# A minibinder on the helical face of a YlbF family regulator

The surface we are looking at belongs to an archaeal YlbF family regulator. It is mostly helical, with a strip of small and hydrophobic residues bordered by arginines, lysines and glutamates. A 63-residue minibinder was modelled across it.

Target sequence: MEMPLSEVIDRFVIVRLKMERIKTEDKKEEYKHYKKVIEDYKKQGFNIKQEWIDKLYETNRKIWDLEHDIRKGKEGLLGLEEVGRRAIQIREINKIRIAIKNEIVEATGSGFKDIKMNHASA

Starting binder: NPLTPEERELAIAAVAALIYIAQREGFEDEDGISFDEVFDNREKLENMSDDELLAKYRELMAQ

A model of the two together, with the target as the first chain:
């Protein structure tokens, strides 16, 4: 797998959200694809913590809900000030999402093609 | 009435998020601009007058 495990998990939970909220066949197909990729990582011996999946899912869910609240502003349901406050929340929560992805990178080390190529000290 | 500094910050954040959301969903572009690029490259928005900023907000909200 050329994609880092942190990125795979992040895309998996994003696609899970899309499948749950949009409910189209192409989103279901994409979900099946990423689920299989995760299972292939497990067969390779990676210990994928459910805590990582749960934390990334919750963080992405919050961003998703905030983005959709901003879209309700286009329907006249939110004014500029409320849209701006949600935009700032998204920015802050995205920092948390990135921190979780970095934690996965540090814990696994594998799945980074560049990290394996830069594996000079070991 | 001119925007207060707080109102101006909210307007800039709102416009930046609207640009990002449109591009993240990949409506017309496979390589949409990243969230960090929109928020890190706020110089254009910070250089807009209050009127220009509000006009941009209304434009994006009408899409």
């Amino acid at each position: 797998m050329e994609m880092p495990l942190s990125e795979v998990i992040d895309r998996f939970v994003i696609v899970r959200l899309k499948m749950e909220r949009i409910k189209t066949e192409d989103k279901k197909e994409e979900y099946k694809h990423y689920k299989k990729v995760i299972e292939d990582y497990k067969k390779q011996g990676f210990n994928i913590k459910q805590e990582w999946i749960d934390k990334l899912y919750e963080t992405n869910r919050k961003i998703w809900d905030l983005e959709h609240d901003i879209r309700k502003g286009k329907e006249g349901l939110l004014g500029l000030e409320e849209v701006g406050r949600r935009a700032i929340q998204i920015r802050e929560i995205n920092k948390i999402r990135i921190a979780i992805k970095n934690e996965i990178v540090e814990a696994t080390g594998s799945g980074f093609k560049d990290i394996k190529m830069n594996h000079a000290s070991a | 009435n001119p925007l207060t500094p707080e109102e101006r910050e909210l307007a800039i954040a709102a416009v930046a998020a609207l640009i990002y959301i449109a591009q993240r969903e990949g409506f017309e572009d496979e390589d949409g601009i990243s969230f960090d690029e929109v928020f890190d490259n706020r110089e254009k928005l910070e250089n807009m007058s209050d009127d220009e900023l509000l006009a941009k907000y209304r434009e994006l909200m009408a899409q």

The binder's first helix lay along the target's L80, V83, G84, A87 and I88, and the following loop reached target E67 and R71. The other binder helices covered the margins. Every structure and outcome here came from computation, and none from a laboratory measurement. Each variant was built on the best design so far and compared with it, and all swaps were in the binder.

## The hydrophobic strip

We begin with A11L + Y57L. Both A11, in the binder's first helix, and Y57, in its fourth, rested on target L80. The pair was predicted to be very harmful, and no reliable bound arrangement emerged. Leucine may have crowded position 11 or poorly replaced the ring at 57.

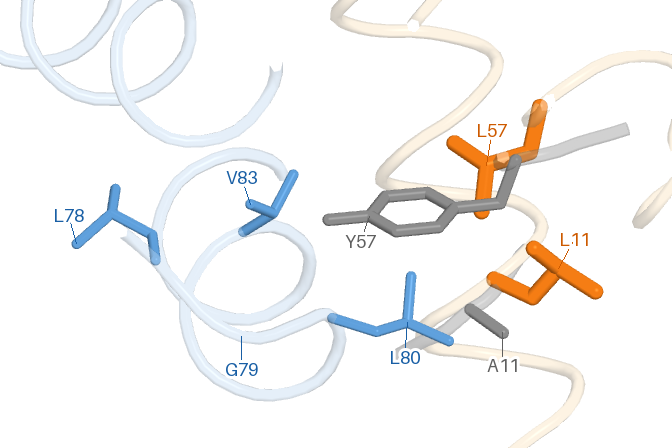
Y57L and A11L beside target L78, G79, L80 and V83, with old side chains in gray, new ones in orange and target residues in blue. Here and below, any dashes link polar atoms that lie close in one sampled model; the text counts only contacts that most of the models share.

Next came A13W + E25Q + Y57L + M61T. Binder A13 had touched target I88, E25 had a salt bridge to target R71, Y57 met target L80, and M61 met target G73 and K74. The prediction was again one of severe harm. Without a trustworthy complex, no individual swap could be blamed.

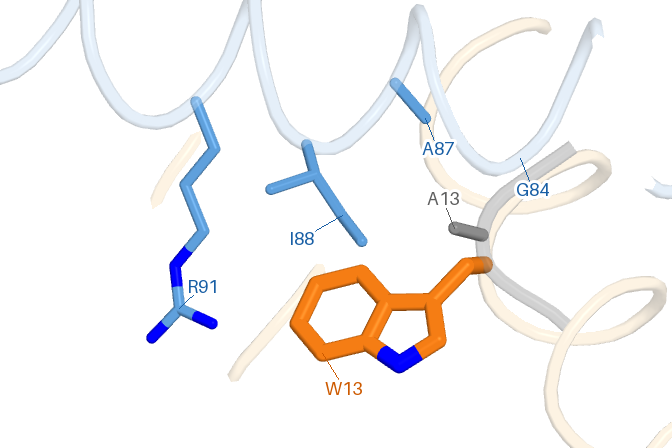
A13W with target G84, A87, I88 and R91.

A11L + F35Y enlarged the alanine against target L80 and added a hydroxyl to the second-helix ring against target I90. This too was predicted to do great harm, leaving the binder's placement uncertain. A11L had now appeared in two such variants, suggesting limited room there.

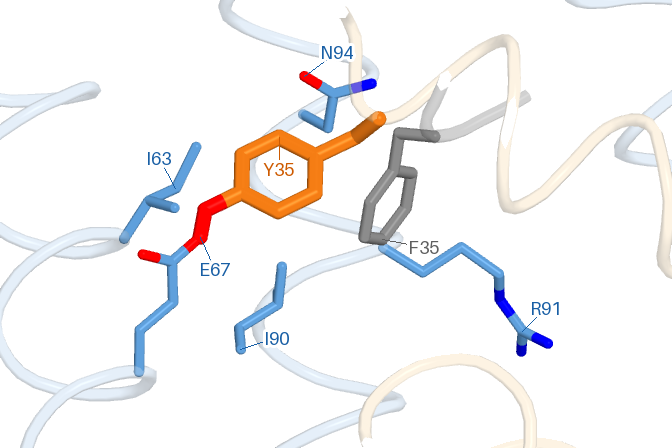
F35Y with target I63, E67, I90, R91 and N94.

A13V + Y57I put branched side chains where the binder had met target I88 and L80. A heavy penalty was predicted, with no dependable docking. Both residues suit helices less well than alanine does, and position 57 had again lost its ring; either could have mattered.

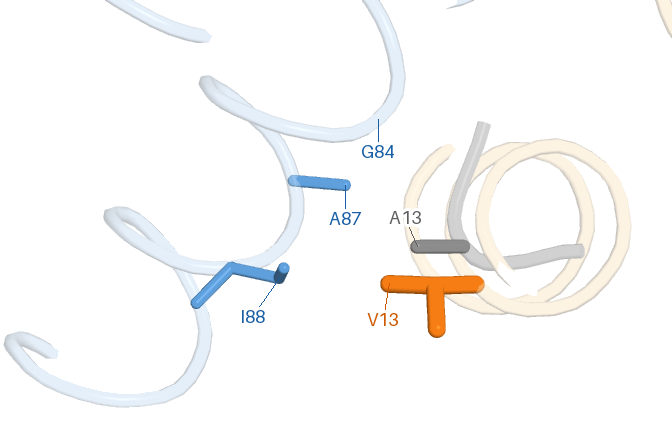
A13V with target G84, A87 and I88.

A13Y + L60Y replaced that same alanine near target I88, plus a fourth-helix leucine that grazed target K74. The swaps were predicted to be harmless but brought no gain, so the starting design stayed. Binder Y13 spread across target A87, I88 and R91 and hydrogen-bonded to R91, while Y60 remained peripheral. Evidently a large residue could fit at 13.

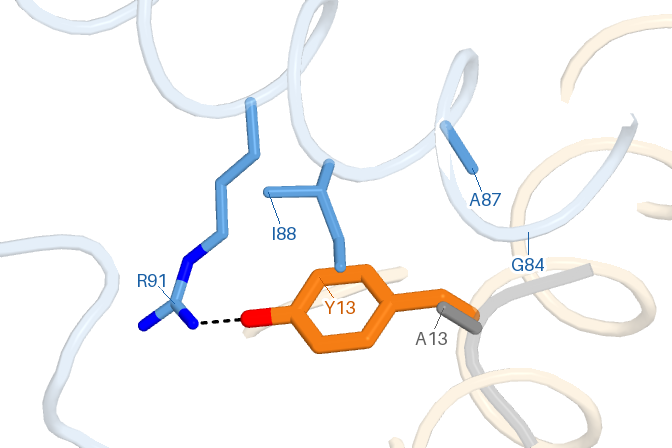
A13Y with target G84, A87, I88 and R91.

F35W + Y57F exchanged the rings lying against target I90 and L80 for other aromatics. This was predicted to be helpful, and it became the best design so far. Binder W35 reached target I63, E67, I90 and N94, while F57 covered target G79, L80 and V83. A broader ring at one site and a less polar ring at the other probably improved burial, though their contributions were not separated.

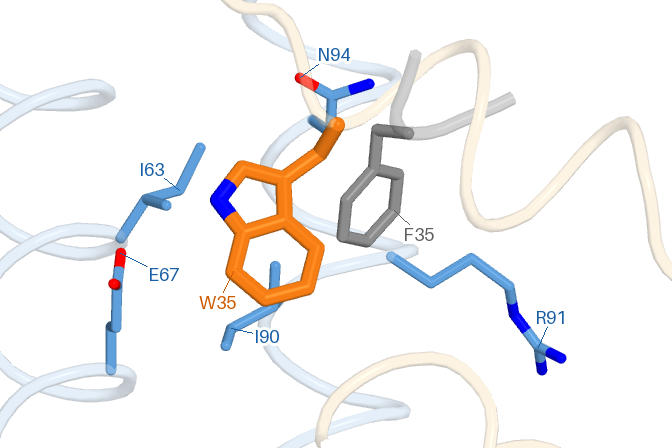
F35W with target I63, E67, I90, R91 and N94.

## The first helix and the long loop

In L10A + R24M, the binder leucine had nestled among target E81, G84, R85 and I88, and the loop arginine had paired with target E67 while sitting near target R71. Predicted harm was large. Both replacements made only glancing contact. Since glycine has no side chain, target G84 leaves a hollow that leucine could probably fill and alanine could not, although the lost salt bridge may have contributed.

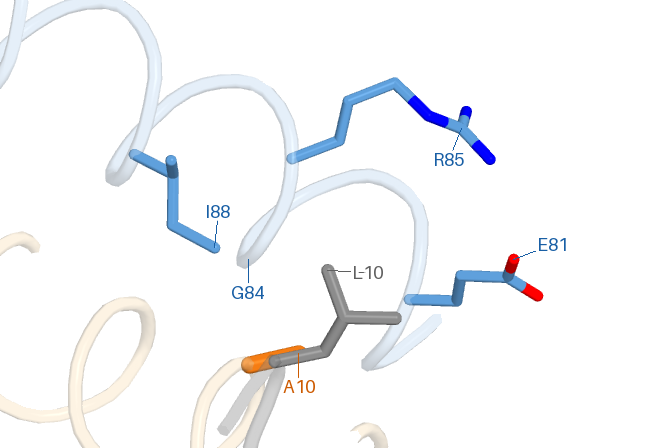
L10A with target E81, G84, R85 and I88.

L10I + D31Q + S34W + F57I altered that leucine again, two loop residues that brushed the target (D31 near R11 and K18, S34 near R97), and the ring over target G79, L80 and V83. The combination came out as very harmful in the prediction. Binder I10 kept its neighbours, Q31 gained a backbone hydrogen bond with target R97, and W34 found no lasting partner. Binder I57 retained only target L80, making the lost ring a plausible cause.

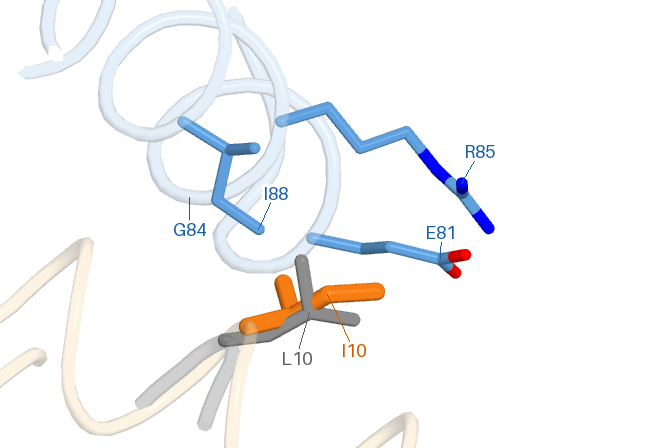
L10I with target E81, G84, R85 and I88.

Then came E30P + D36E. Binder E30 had a backbone hydrogen bond with target K18, and second-helix D36 engaged target N94, R97 and I98. The pair was predicted to be harmful. Proline lost steady contact, and E36 kept N94 and I98 but dropped the salt bridge to R97. Those lost polar links, or a stiffened loop, might explain it.

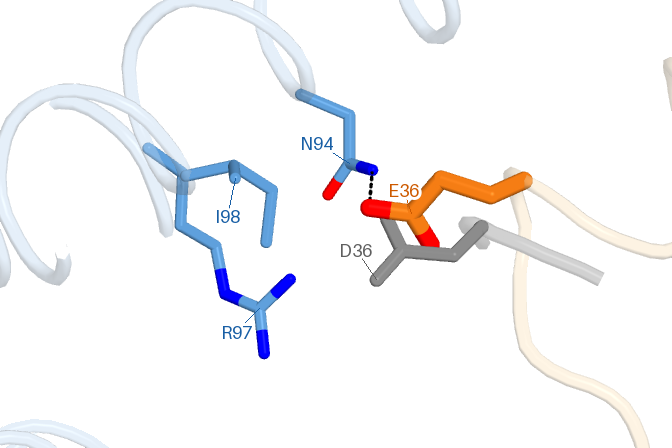
D36E with target N94, R97 and I98.

I21W + D31H + F39Q + F57M changed the lightly engaged D31 and three hydrophobic binder residues: I21 against target E67, I70 and R71, F39 against target I90 and R91, and F57 over target L80. Serious harm was predicted, and no convincing complex formed. Removing two rings while enlarging I21 probably disturbed the fit in several places.

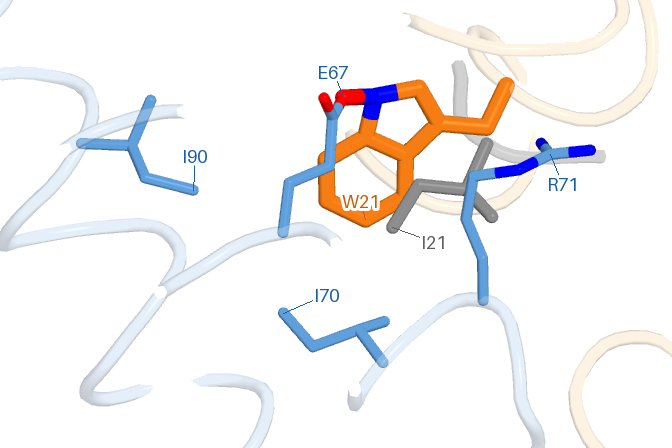
I21W with target E67, I70, R71 and I90.

Consider R24N + G26E + E28L + D36E. In the binder, R24 had paired with target E67 beside the like-charged R71, G26 had skimmed R71, E28 had touched target I22, and D36 had bridged to target R97. The set was predicted to help, and all four swaps were carried forward.

Binder N24 made a backbone hydrogen bond with target R71, E26 formed salt bridges to target K18 and K27, and L28 settled among target I14, N60, I63 and W64. Binder E36 and E30 both paired with target R97 here, so D36E did not always break that link. Better charge matching and added burial were plausible reasons, but no swap was isolated.

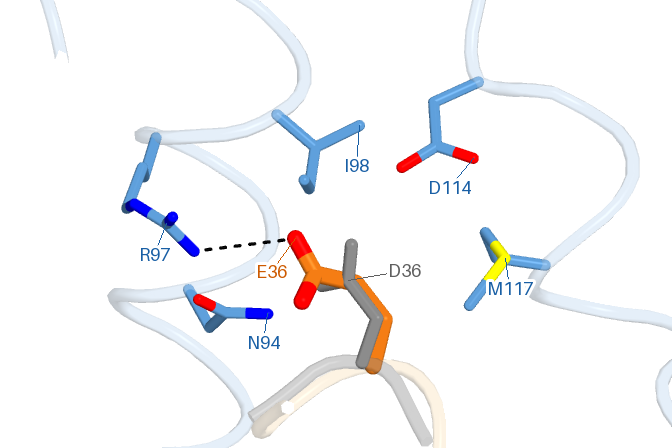
D36E with target N94, R97, I98, D114 and M117.

## The second helix and the edges of the site

A13E + E26K + W35L + D40Y followed. Binder A13 had met target A87 and I88, E26 the two target lysines, and W35 target I63, I90 and N94, while D40 only brushed target M117 and A120. The modelled effect was strongly harmful. Although E13 gained a salt bridge to target R91, K26 lost both lysine partners, L35 made little contact and Y40 none that lasted. Charge reversal and the missing ring were the likely costs.

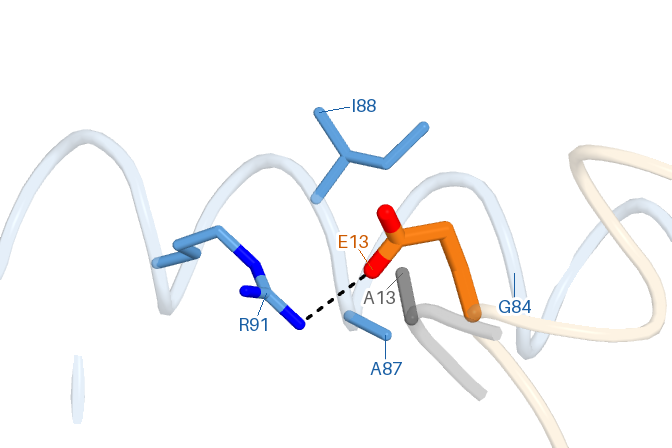
A13E with target G84, A87, I88 and R91.

With F27P + S34T, the binder gave up a loop phenylalanine lying across target W64, E67, H68 and R71, and a serine with no steady partner. The predicted effect was neutral, and neither swap was kept. Proline held all those contacts except H68, and threonine stayed unengaged, so this ring appeared dispensable.

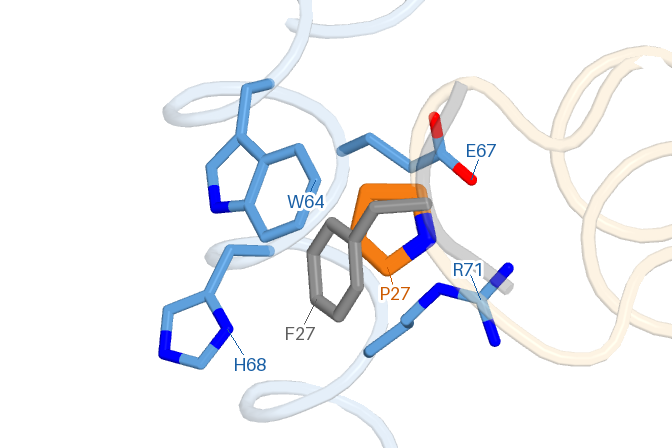
F27P with target W64, E67, H68 and R71.

E25Y + E26D replaced one binder glutamate that now just grazed target R71 and another that bridged to target K18 and K27. Harmless, without benefit, was the prediction, and the pair was set aside. Tyrosine stayed marginal, and the shorter aspartate lost both bridges. Those particular bridges were apparently not essential, though the negative charge remained.

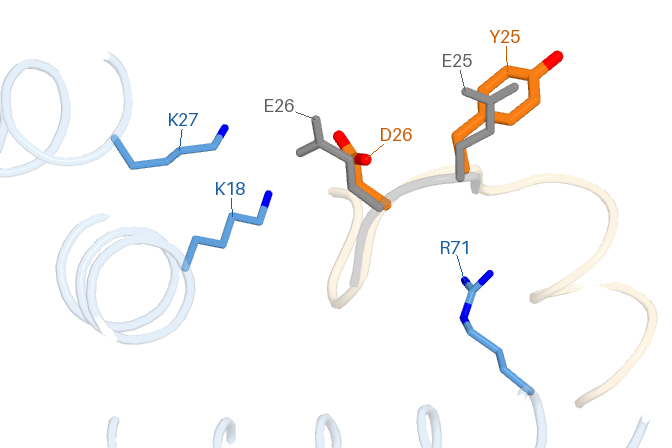
E26D and E25Y with target K18, K27 and R71.

F27P + R42T revisited the ring beside target W64 and replaced a third-helix arginine close to target R91. This pairing was predicted to be helpful and became the best design so far. Binder P27 again met target W64, E67 and R71, T42 had no steady contact, and binder D29 gained a salt bridge to target K18. Because F27P had been neutral alongside S34T, relief of arginine–arginine repulsion was the likelier explanation.

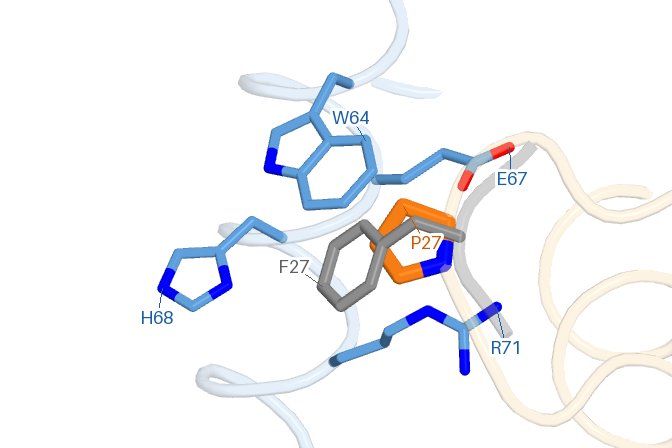
F27P with target W64, E67, H68 and R71.

## Around target G84 and along the loop

L10M + F39I changed the binder leucine against target G84, R85 and I88 and the ring against target I90 and R91. The model judged it harmful. Methionine touched only target E81 and G84, and isoleucine retreated to a slight contact with target N94. Both sites seemed less well filled.

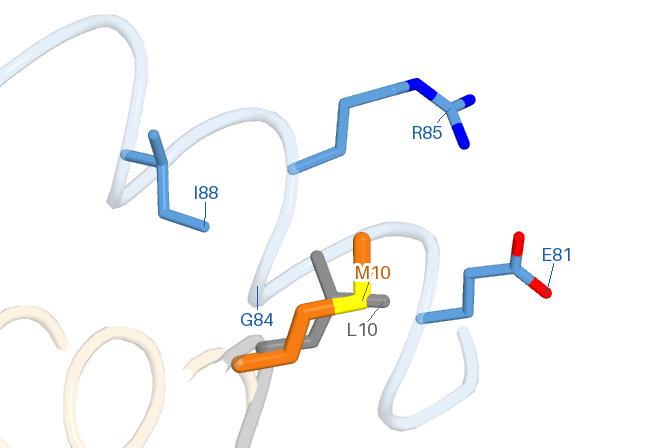
L10M with target E81, G84, R85 and I88.

D31G + S34T involved two binder loop residues without lasting target contacts. They were predicted to be harmless, and the best design so far stood. Neither replacement engaged the target, which probably explained the indifference.

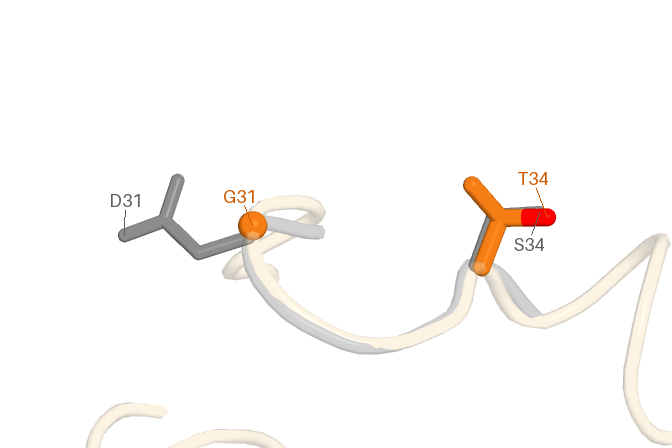
D31G and S34T, with no target residue near enough to be drawn.

P2L + L28D replaced an unengaged proline near the binder's start and the leucine among target I14, N60, I63 and W64. Essentially no change was predicted, and the swaps were not adopted. Binder L2 stayed clear of the target, while D28 kept only target I14. The contacts did not explain why that loss cost so little.

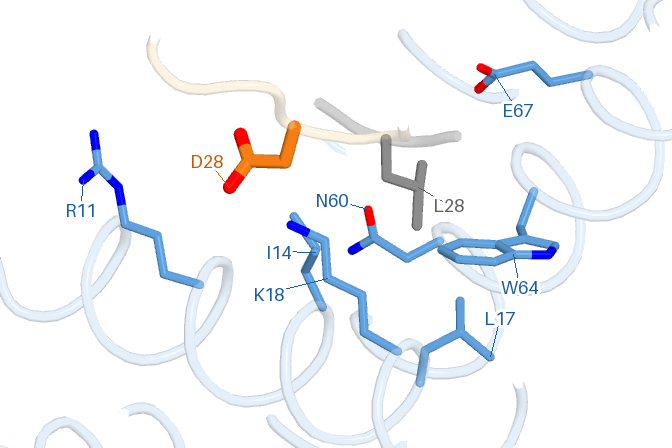
L28D with target R11, I14, L17, K18, N60, W64 and E67.

L18R + E26Q changed a first-helix leucine against target K74 and the glutamate engaging target K18, I22, K27 and R71. The predicted result was harmful. Binder R18 hydrogen-bonded to the backbone of target I70, Q26 kept only its backbone hydrogen bond with target R71, and binder L10 and A17 lost their contacts with target I88 and A87. Adding positive charge and removing negative charge probably suited this lysine-rich region poorly.

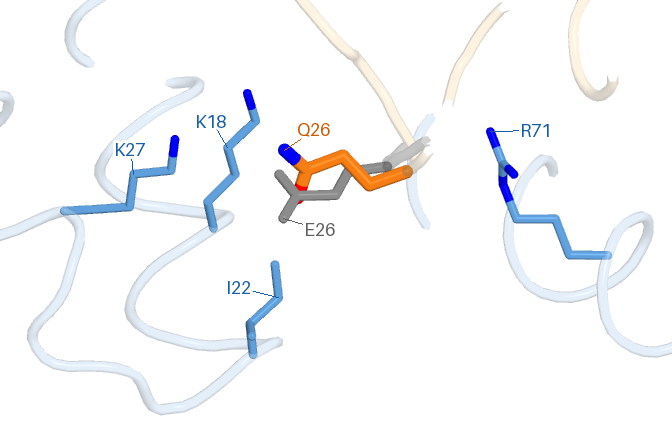
E26Q with target K18, I22, K27 and R71.

## The whole interface

The overall best design carried R24N + G26E + F27P + E28L + F35W + D36E + R42T + Y57F. It was predicted to bind far better than the starting design, with a confidently modelled interface.

Final binder: NPLTPEERELAIAAVAALIYIAQNEEPLDEDGISWEEVFDNTEKLENMSDDELLAKFRELMAQ

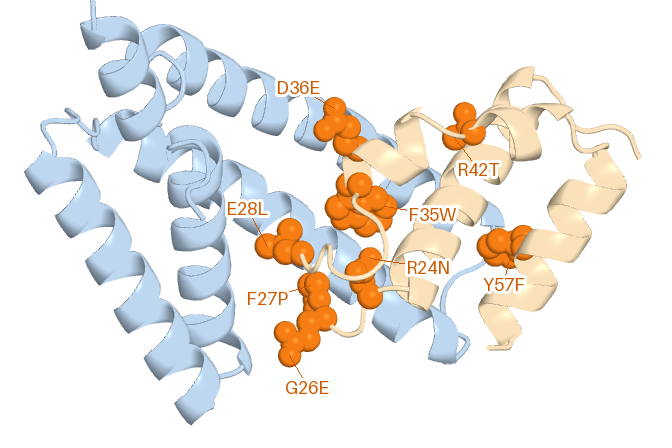
The final complex, with the target in pale blue, the binder in pale orange and side chains that differ from the start as orange spheres.

So what did this target want? With swaps always made in groups, the answer is an inference. The predictions favored a close hydrophobic fit along the binder's first helix: leucine at 10 over target G84, alanine at 11 beside target L80, leucine at 18 against target K74 and isoleucine at 21 against target I70. They favored aromatic rings at binder 35 and 39 around target I90, and at 57 over target L80 and V83, with tryptophan, phenylalanine and phenylalanine the best combination seen.

At the edges, they favored an acid at binder 26 near target K18 and K27, and small neutral residues at binder 24 and 42 near target R71 and R91. Binder positions 27, 28, 31 and 34 tolerated some change. The things to avoid, by these predictions, were extra bulk at 11, shrinking 10, non-aromatic residues at 35, 39 or 57, and positive charge facing the target's lysines and arginines.